Scientist: What are we looking at?

Colleague: A 93-residue minibinder against the AgmX/PglI C-terminal domain-containing protein from Myxococcia, possibly one domain of it.
Target sequence: MTTTDRRAPVAMRLLAAWIWTAGVCGCGPATPPPEPPPPEPEEPAPPPISPACRAAAEQPPPSDVIDLRSTGPSAVAGRSRQVVREALEARKPRFRYCRDAAIREGADPSAGIALRFTIVPSGEVCEAEVLSNPSGSDTFAACVLAVLRGLAFGENARVGESDYRPAVRVIYAFQDTGVD
Starting binder sequence: MKITAAPEKKSDGSYFLLVIIEADGRLYILNQALNGKEITEKEKENLLKRLKQYLSEEKAEKAFKVLVKIIEEVLSKGPEEFWKNDKIFKVEV

This is the structural model for those sequences.
């Protein structure tokens, strides 16, 4: 089955011809130029905001909050605190990858990063944002936000006797317990 | 030292201030209840005591002054307006 992708490139990057000259003396033919590197695709447009996240942005903030740094009810707005915690814990290797990448770029992410996001009733993560990033690294922040946006939860449980399913706001901090 | 503070609403209708303090290479996160029309002296004493558990006395007193000012503004204007507009206070001290 052939996959049809109609994404048209907005603009091609300059085709750079890299010529690797072998040390050749005399009348030998010039080394053929290396094949130019493939054009880098133009950075894709940011993914479109899903209808659920667009709707969430037009509503007041969620009044149901799971703060993973404090004690709280086992369920909030039909979402299990433990399920949310476990999903974030399962992503710790990805958060550590973000931290290690930031270290390689010369940042110091050891204080961690404080985050806030919304889980809409369908389980999609919306409105992920950095509340505090002591490292000051935009790369670290962007990497961590991408991890959060990749989370998916199931549809929340009904709250009360109606089909009411409110969104939930989550407050989370990734902190490395490194030495010193 | 950087302080981030955001009014939040609980499902029971009460409000709190989410407080994140960046100091000494660490993050400290605490919640401060937003009750009534003004912060009481007992609430101020408790807030300062909690700050001193995390911060040096000098930094705790600086953070306390900033947070009391934010809390007083939020309570006087009503925490609902700040919560509805998703207001985040950010102060560098």
């Amino acid at each position: 089955m052939t996959t049809t992708d109609r994404r048209a490139p907005v603009a091609m990057r300059l085709l750079a011809a890299w010529i690797w000259t072998a040390g050749v003396c005399g009348c030998g033919p010039a080394t053929p130029p290396p094949e130019p590197p493939p054009p880098e695709p133009e950075e894709p447009a940011p993914p479109p905001i899903s209808p659920a996240c667009r709707a969430a942005a037009e509503q007041p903030p969620p009044s149901d909050v799971i703060d993973l740094r404090s004690t709280g009810p086992s369920a909030v707005a039909g979402r299990s605190r433990q399920v949310v915690r476990e999903a974030l814990e399962a992503r710790k290797p990805r958060f550590r990858y973000c931290r290690d990448a930031a270290i390689r770029e010369g940042a110091d992410p050891s204080a961690g990063i404080a985050l806030r996001f919304t889980i809409v009733p369908s389980g999609e993560v919306c409105e992920a944002e950095v509340l505090s990033n002591p490292s000051g690294s935009d790369t670290f922040a962007a990497c961590v936000l991408a991890v959060l946006r990749g989370l998916a939860f199931g549809e929340n449980a009904r709250v009360g006797e109606s089909d009411y399913r409110p969104a939930v706001r989550v407050i989370y901090a990734f902190q490395d317990t490194g030495v010193d | 030292m950087k302080i981030t503070a955001a009014p939040e609403k609980k499902s029971d209708g009460s409000y709190f201030l989410l407080v994140i303090i960046e100091a000494d290479g660490r993050l400290y996160i605490l919640n401060q209840a937003l009750n009534g029309k003004e912060i009481t002296e007992k609430e101020k004493e408790n807030l300062l005591k909690r700050l001193k558990q995390y911060l040096s006395e000098e930094k705790a007193e600086k953070a306390f002054k900033v947070l009391v000012k934010i809390i007083e503004e939020v309570l006087s204007k009503g925490p609902e307006e700040f919560w509805k507009n998703d207001k985040i206070f950010k102060v560098e001290v």

Scientist: Where does the binder sit, and how far can I trust this?

Colleague: Every structure and outcome here is computed, not measured, so any of it may be wrong. In the starting model, the binder's first three strands and its C-terminal end face target strands carrying D67, I113, A114, R116, L131, R169 and I171, plus loops around P61, S63 and P134. Binder E8 and D86 both form salt bridges with target R116 and R169. L18 rests on I171, I20 on A114 and L131, and I29 on R69. N31 hydrogen-bonds to D67, K9 contacts S63, and W83 covers P61 and S63.

Scientist: E8 is on strand 1, facing those two arginines. Can E8F be regarded as beneficial for engagement of the target?

Colleague: No, it is predicted to be strongly detrimental. E8 pairs with R116 and R169, and F8 can't form a salt bridge. The model finds no placement it trusts, so the new contacts can't be read. Losing the charge pairing is a plausible reason. The start remains the running best.

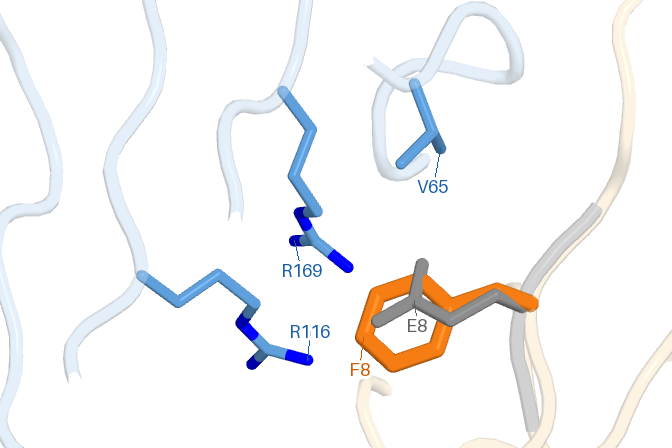
E8F laid onto the earlier design's pose, with the old side chain in gray, the new one in orange and target residues V65, R116 and R169 in blue. Only one of the repeated predictions is pictured each time, with dashes for its possible hydrogen bonds; a bond that most other predictions lack is treated as absent in the text.

Scientist: Now E8F together with I29M, on neighboring strand 3. How would the pair change the interaction with the target?

Colleague: It would strengthen it, by prediction. F8 now lies against V65, R116, R169 and I171, replacing the salt bridges with a broad, mostly nonpolar contact. M29 keeps I29's contact with R69 and adds A114. N31 also gains a hydrogen bond to R69, while I20 trades A114 for S132. E8F alone fares badly, so the partner seems to matter, though I29M is never tested by itself. Both substitutions carry forward.

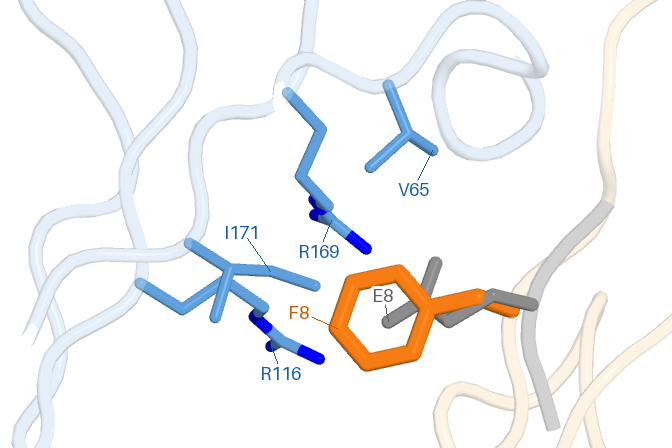
E8F in the double variant, with target residues V65, R116, R169 and I171.

Scientist: Position 8 again, with a polar side chain. Is binding to the target preserved in the F8Q variant?

Colleague: No, it's much reduced in the prediction. F8 covers V65, R116, R169 and I171; Q8 only grazes the two arginines. Q is polar and has no ring, which probably costs it the nonpolar contacts. F8 stays.

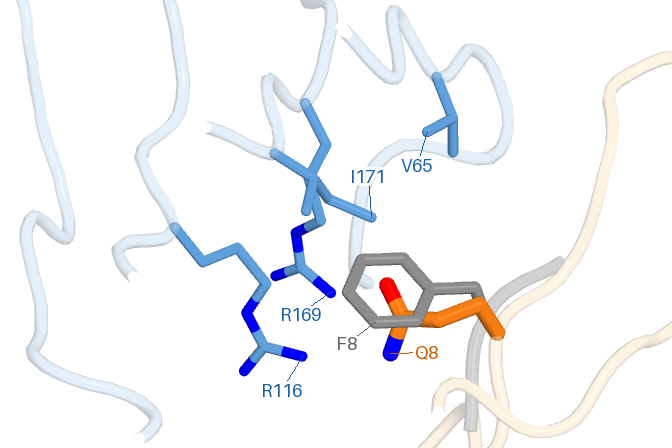
F8Q, with target residues V65, R116, R169 and I171.

Scientist: D86 is in a loop near the C-terminus. In terms of binding, is the D86G variant an improvement or a regression over the running best?

Colleague: A large regression, as modelled. D86 bridges to R116 and R169, despite sitting close to the like-charged E129. G86 has no side chain to replace those bridges, the likely cause, and the predicted complex is too uncertain to read. D86 stays.

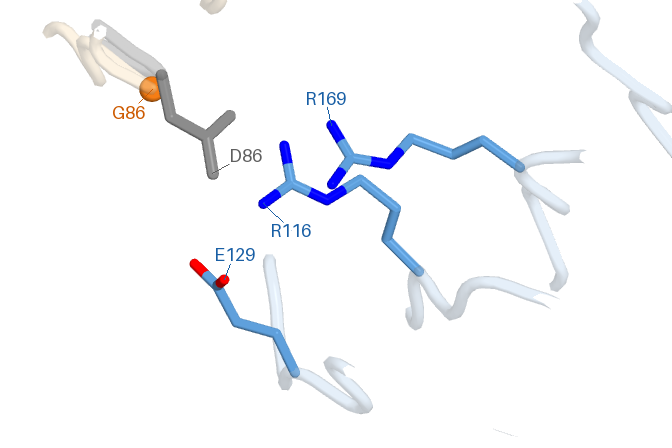
D86G laid onto the earlier design's pose, with target residues R116, E129 and R169.

Scientist: Choose one label for F8Y: beneficial, detrimental, or neutral.

Colleague: Neutral, on the predictions. Y8 keeps all four of F8's contacts and adds a hydrogen bond to R116. Elsewhere, K9 loses S63, I20 loses S132 and N31 loses its bond to R69. Those losses may offset the gain. The running best keeps F8.

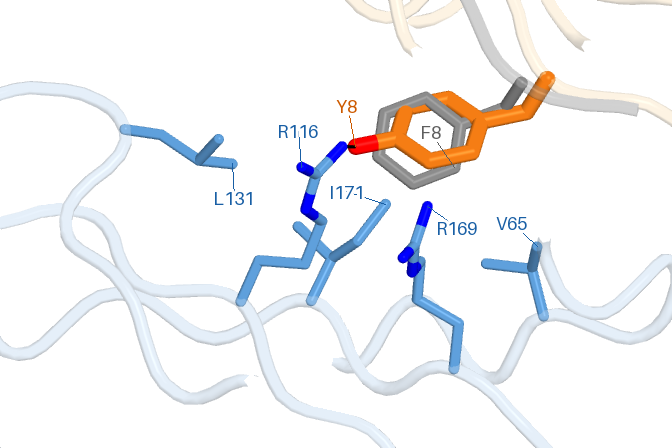
F8Y, with target residues V65, R116, L131, R169 and I171.

Scientist: N31 is on strand 3, near D67 and R69. If you tried N31H in the binder, what outcome for binding would you anticipate?

Colleague: A steep decline, going by the model. N31 hydrogen-bonds to R69; H31 instead bonds to D67 and leans against it. The bulkier ring may suit this spot less well than the compact amide. N31 stays.

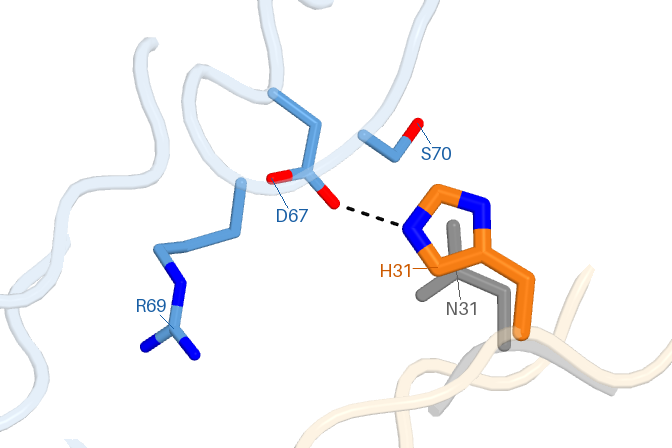
N31H, with target residues D67, R69 and S70.

Scientist: K84 is on helix 3, next to W83. Can K84A be regarded as beneficial for engagement of the target?

Colleague: No, the prediction is strongly detrimental. K84 makes only slight contact with P61, and with A84 the model can't settle on a binding arrangement. So small a contact doesn't explain so large a drop. K84 stays.

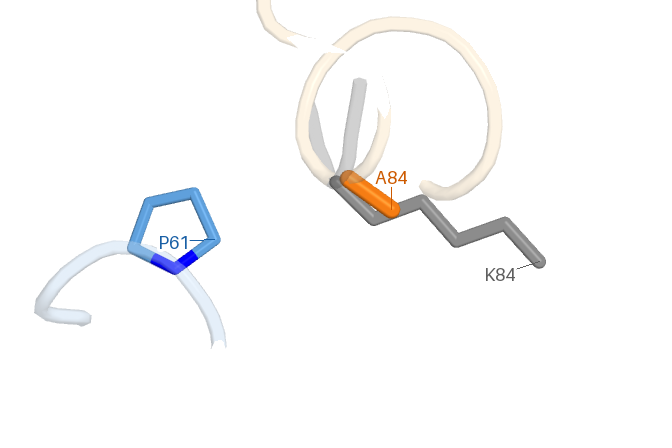
K84A laid onto the earlier design's pose, with target residue P61.

Scientist: Back to position 31, this time with an acid. How would N31E change the interaction with the target?

Colleague: It would weaken it severely, the model suggests. N31's bond to R69 gives way to an interface too doubtful to interpret. A negative charge near D67 could be repelled, but N31H fails without one, so the site seems particular about more than charge. N31 stays.

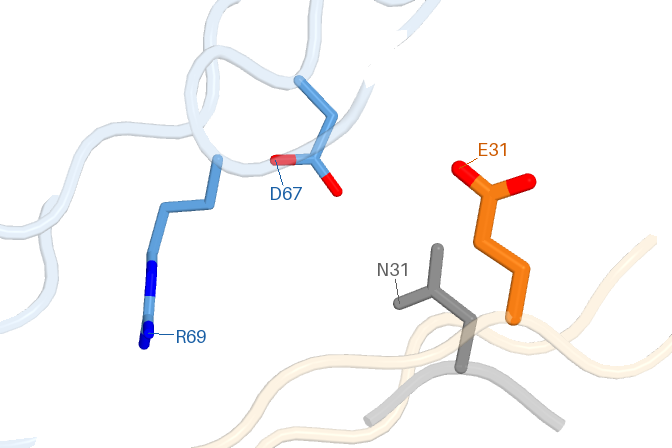
N31E, with target residues D67 and R69.

Scientist: And K84R, which keeps the positive charge? Is binding to the target preserved in that variant?

Colleague: Preserved and improved, by prediction. R84 still makes only light contact, now with P60 as well as P61. Its longer reach over the prolines may help, but the contacts explain little of the gain. K84R joins E8F and I29M in the running best.

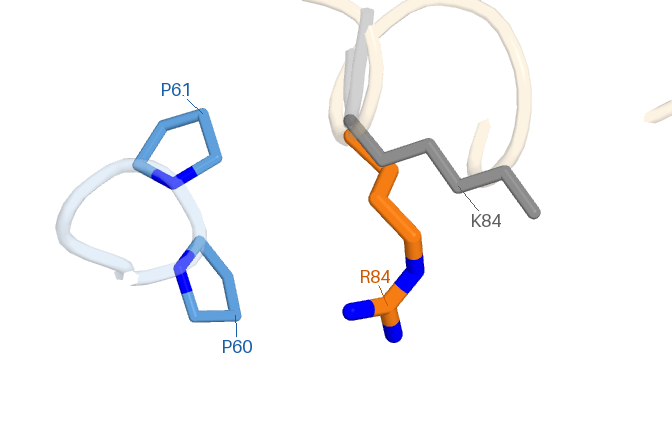
K84R, with target residues P60 and P61.

Scientist: The same kind of swap on strand 1, where K9 meets S63. In terms of binding, is the K9R variant an improvement or a regression over the running best?

Colleague: A marked regression, in the model. K9 sits well against S63, while R9 spreads thinly over P62, S63 and V65. The charge is unchanged, so the bulkier head group is the likelier problem. K9 stays.

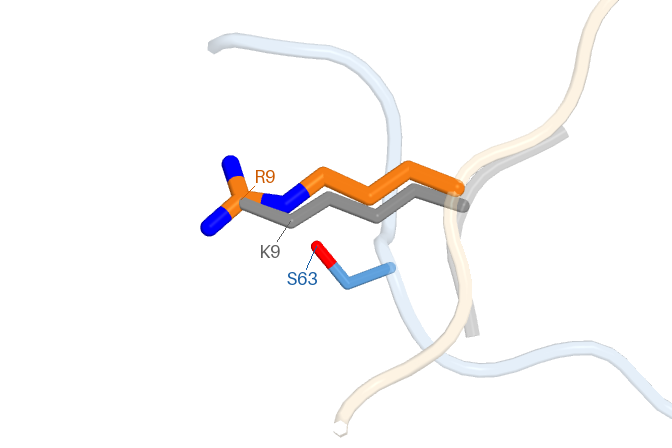
K9R, with target residue S63.

Scientist: M29 touches R69 and A114. Choose one label for M29E: beneficial, detrimental, or neutral.

Colleague: Detrimental, and heavily so, on the predictions. An acid might seem suited to R69, but it would also put a charge beside nonpolar A114, which may be why it fails. No dependable interface emerges to show where E29 goes. M29 stays.

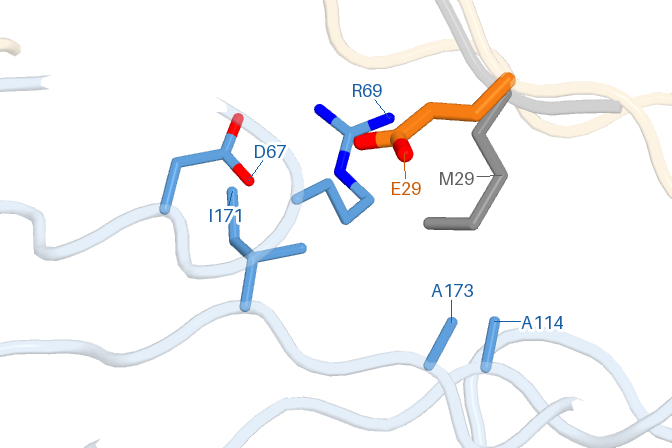
M29E laid onto the earlier design's pose, with target residues D67, R69, A114, I171 and A173.

Scientist: D86 again, with a longer acid. If you tried D86E in the binder, what outcome for binding would you anticipate?

Colleague: An improvement, as computed. E86 keeps both salt bridges, to R116 and R169, and also lies against P61. Its like-charged neighbor is now E127 rather than E129. K90's side chain gains a hydrogen bond to the backbone of L131. The extra length probably lets the acid touch P61 while still pairing with the arginines. D86E joins the running best.

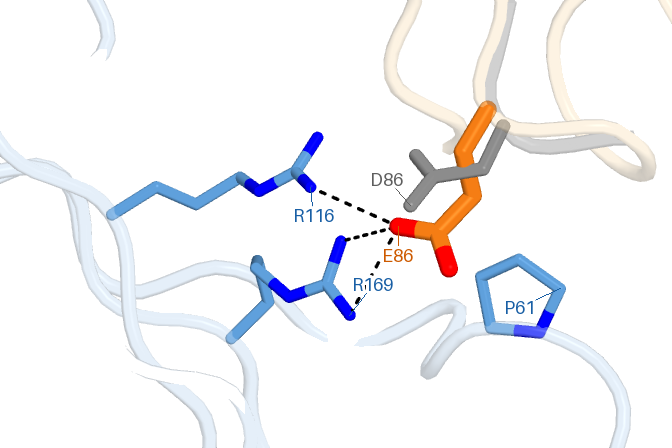
D86E, with target residues P61, R116 and R169.

Scientist: R26 is on strand 3, at the edge near A111. Can R26E be regarded as beneficial for engagement of the target?

Colleague: No, it is predicted to be strongly detrimental. R26 hardly contacts A111, and the model with E26 gives no trustworthy interface. The substitution reverses the charge, but the contacts don't show why that matters. R26 stays.

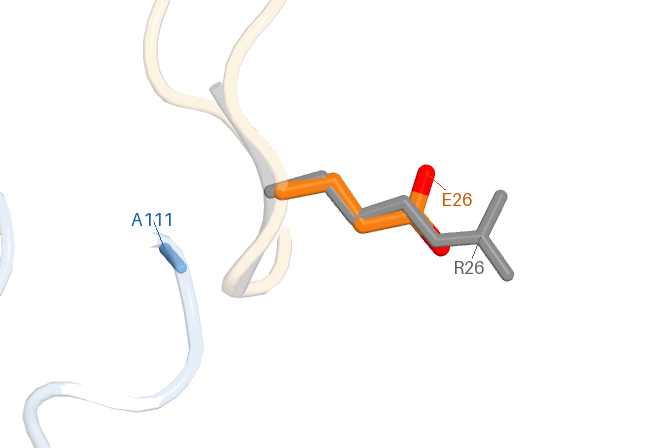
R26E laid onto the earlier design's pose, with target residue A111.

Scientist: W83 is on helix 3, against P61. How would W83Y change the interaction with the target?

Colleague: It would weaken it greatly, according to the model. W83 covers P61, and with Y83 the binder's position becomes unreliable. Y is also aromatic but smaller, so the proline may need the wider surface of W. W83 stays.

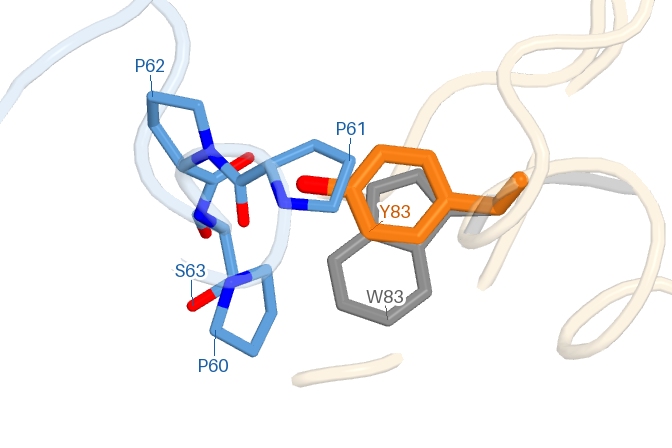
W83Y laid onto the earlier design's pose, with target residues P60, P61, P62 and S63.

Scientist: Two together: R26E on strand 3 and R84M on helix 3. Is binding to the target preserved in this variant?

Colleague: No, it's sharply reduced in the prediction. R26 and R84 both make light contacts, to A111 and to P60 and P61, and neither replacement yields a readable interface. R26E does comparable harm alone, so this says little about R84M. Neither substitution is kept.

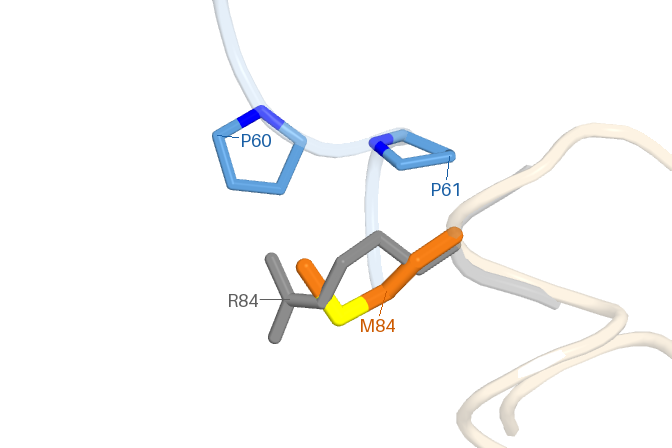
R84M from the double variant, laid onto the earlier design's pose, with target residues P60 and P61.

Scientist: Position 8 with a small nonpolar side chain. In terms of binding, is the F8V variant an improvement or a regression over the running best?

Colleague: A severe regression, by prediction. F8 spans V65, R116, R169 and I171; V8 leaves no clear binding arrangement. V is nonpolar but small and has no ring. As F and Y perform alike here while Q and V fail, an aromatic ring looks important. F8 stays.

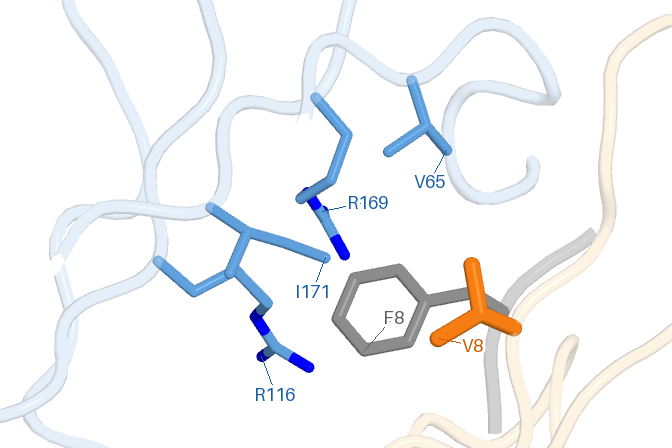
F8V laid onto the earlier design's pose, with target residues V65, R116, R169 and I171.

Scientist: L18 is on strand 2, against I171. Choose one label for L18F: beneficial, detrimental, or neutral.

Colleague: Detrimental, by a wide margin in the model. L18 rests on I171, and F18 gives no interface worth reading. Both are nonpolar, so the larger ring may simply not fit. L18 stays.

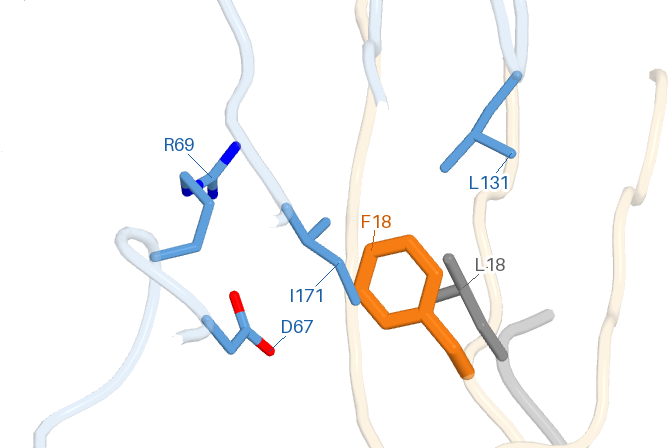
L18F, with target residues D67, R69, L131 and I171.

Scientist: Another pair: K10L on strand 1 and I20R on strand 2. If you tried both in the binder, what outcome for binding would you anticipate?

Colleague: A pronounced decline, the predictions say. K10 just reaches S63, while I20 rests on L131 and S132; neither new side chain has a contact that can be trusted. Putting a charge against L131 is a likely problem, but the two are never separated, so the blame can't be assigned. Both are rejected.

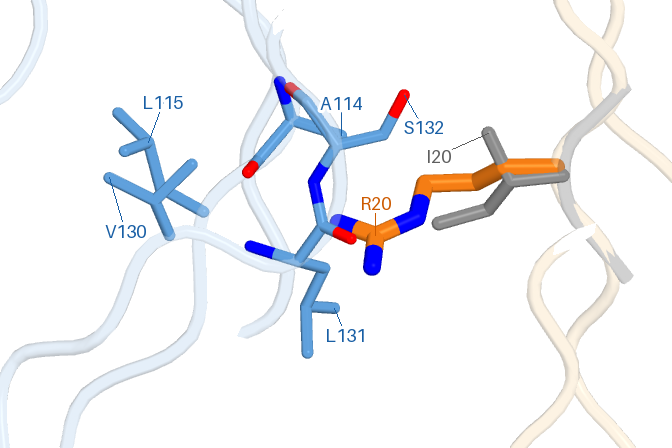
I20R from the double variant, laid onto the earlier design's pose, with target residues A114, L115, V130, L131 and S132.

Scientist: So which design comes out on top?

Colleague: The one with E8F, I29M, K84R and D86E, predicted to bind far better than the start.
Final binder sequence: MKITAAPFKKSDGSYFLLVIIEADGRLYMLNQALNGKEITEKEKENLLKRLKQYLSEEKAEKAFKVLVKIIEEVLSKGPEEFWRNEKIFKVEV

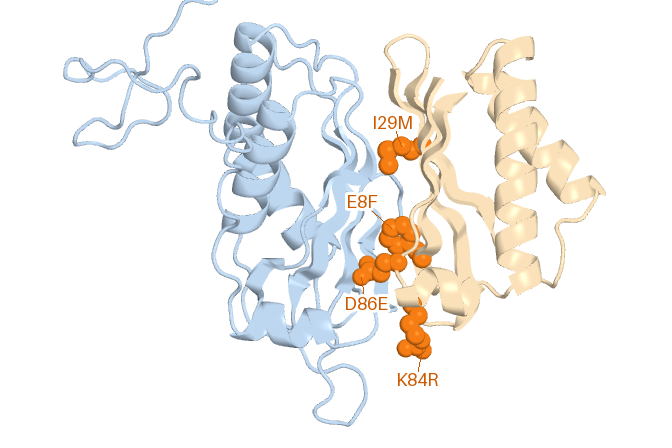
The whole final complex, with the target in pale blue, the binder in pale orange and the side chains that differ from the start as orange spheres.

Scientist: What does this target want from a binder?

Colleague: The predictions favor an aromatic ring at position 8, F or Y, over V65, R116, R169 and I171, with M29 alongside on R69 and A114. The original E8 works in the starting design, but Q and V fail once F8 is in place. At 86 they favor an acid for the two arginines, with E better than D, and G to be avoided.

Scientist: And the rest of the surface?

Colleague: They favor W at 83 for P61, L at 18 for I171, K at 9 for S63, and N at 31 between D67 and R69. Even close relatives do badly there: Y at 83, F at 18, R at 9. At 31, both H and E fail. Nonpolar I20 suits L131, though the case against I20R is clouded by K10L.

Scientist: What about the positions that hardly touch the target?

Colleague: They still count. The predictions favor R over K at 84 and advise against A, while M is unresolved because it was paired with R26E. They also favor keeping R26 rather than reversing its charge. The contacts don't explain either position well, so hold those two lessons more loosely. Above all, avoid placing a charge at 29, or removing the one at 86.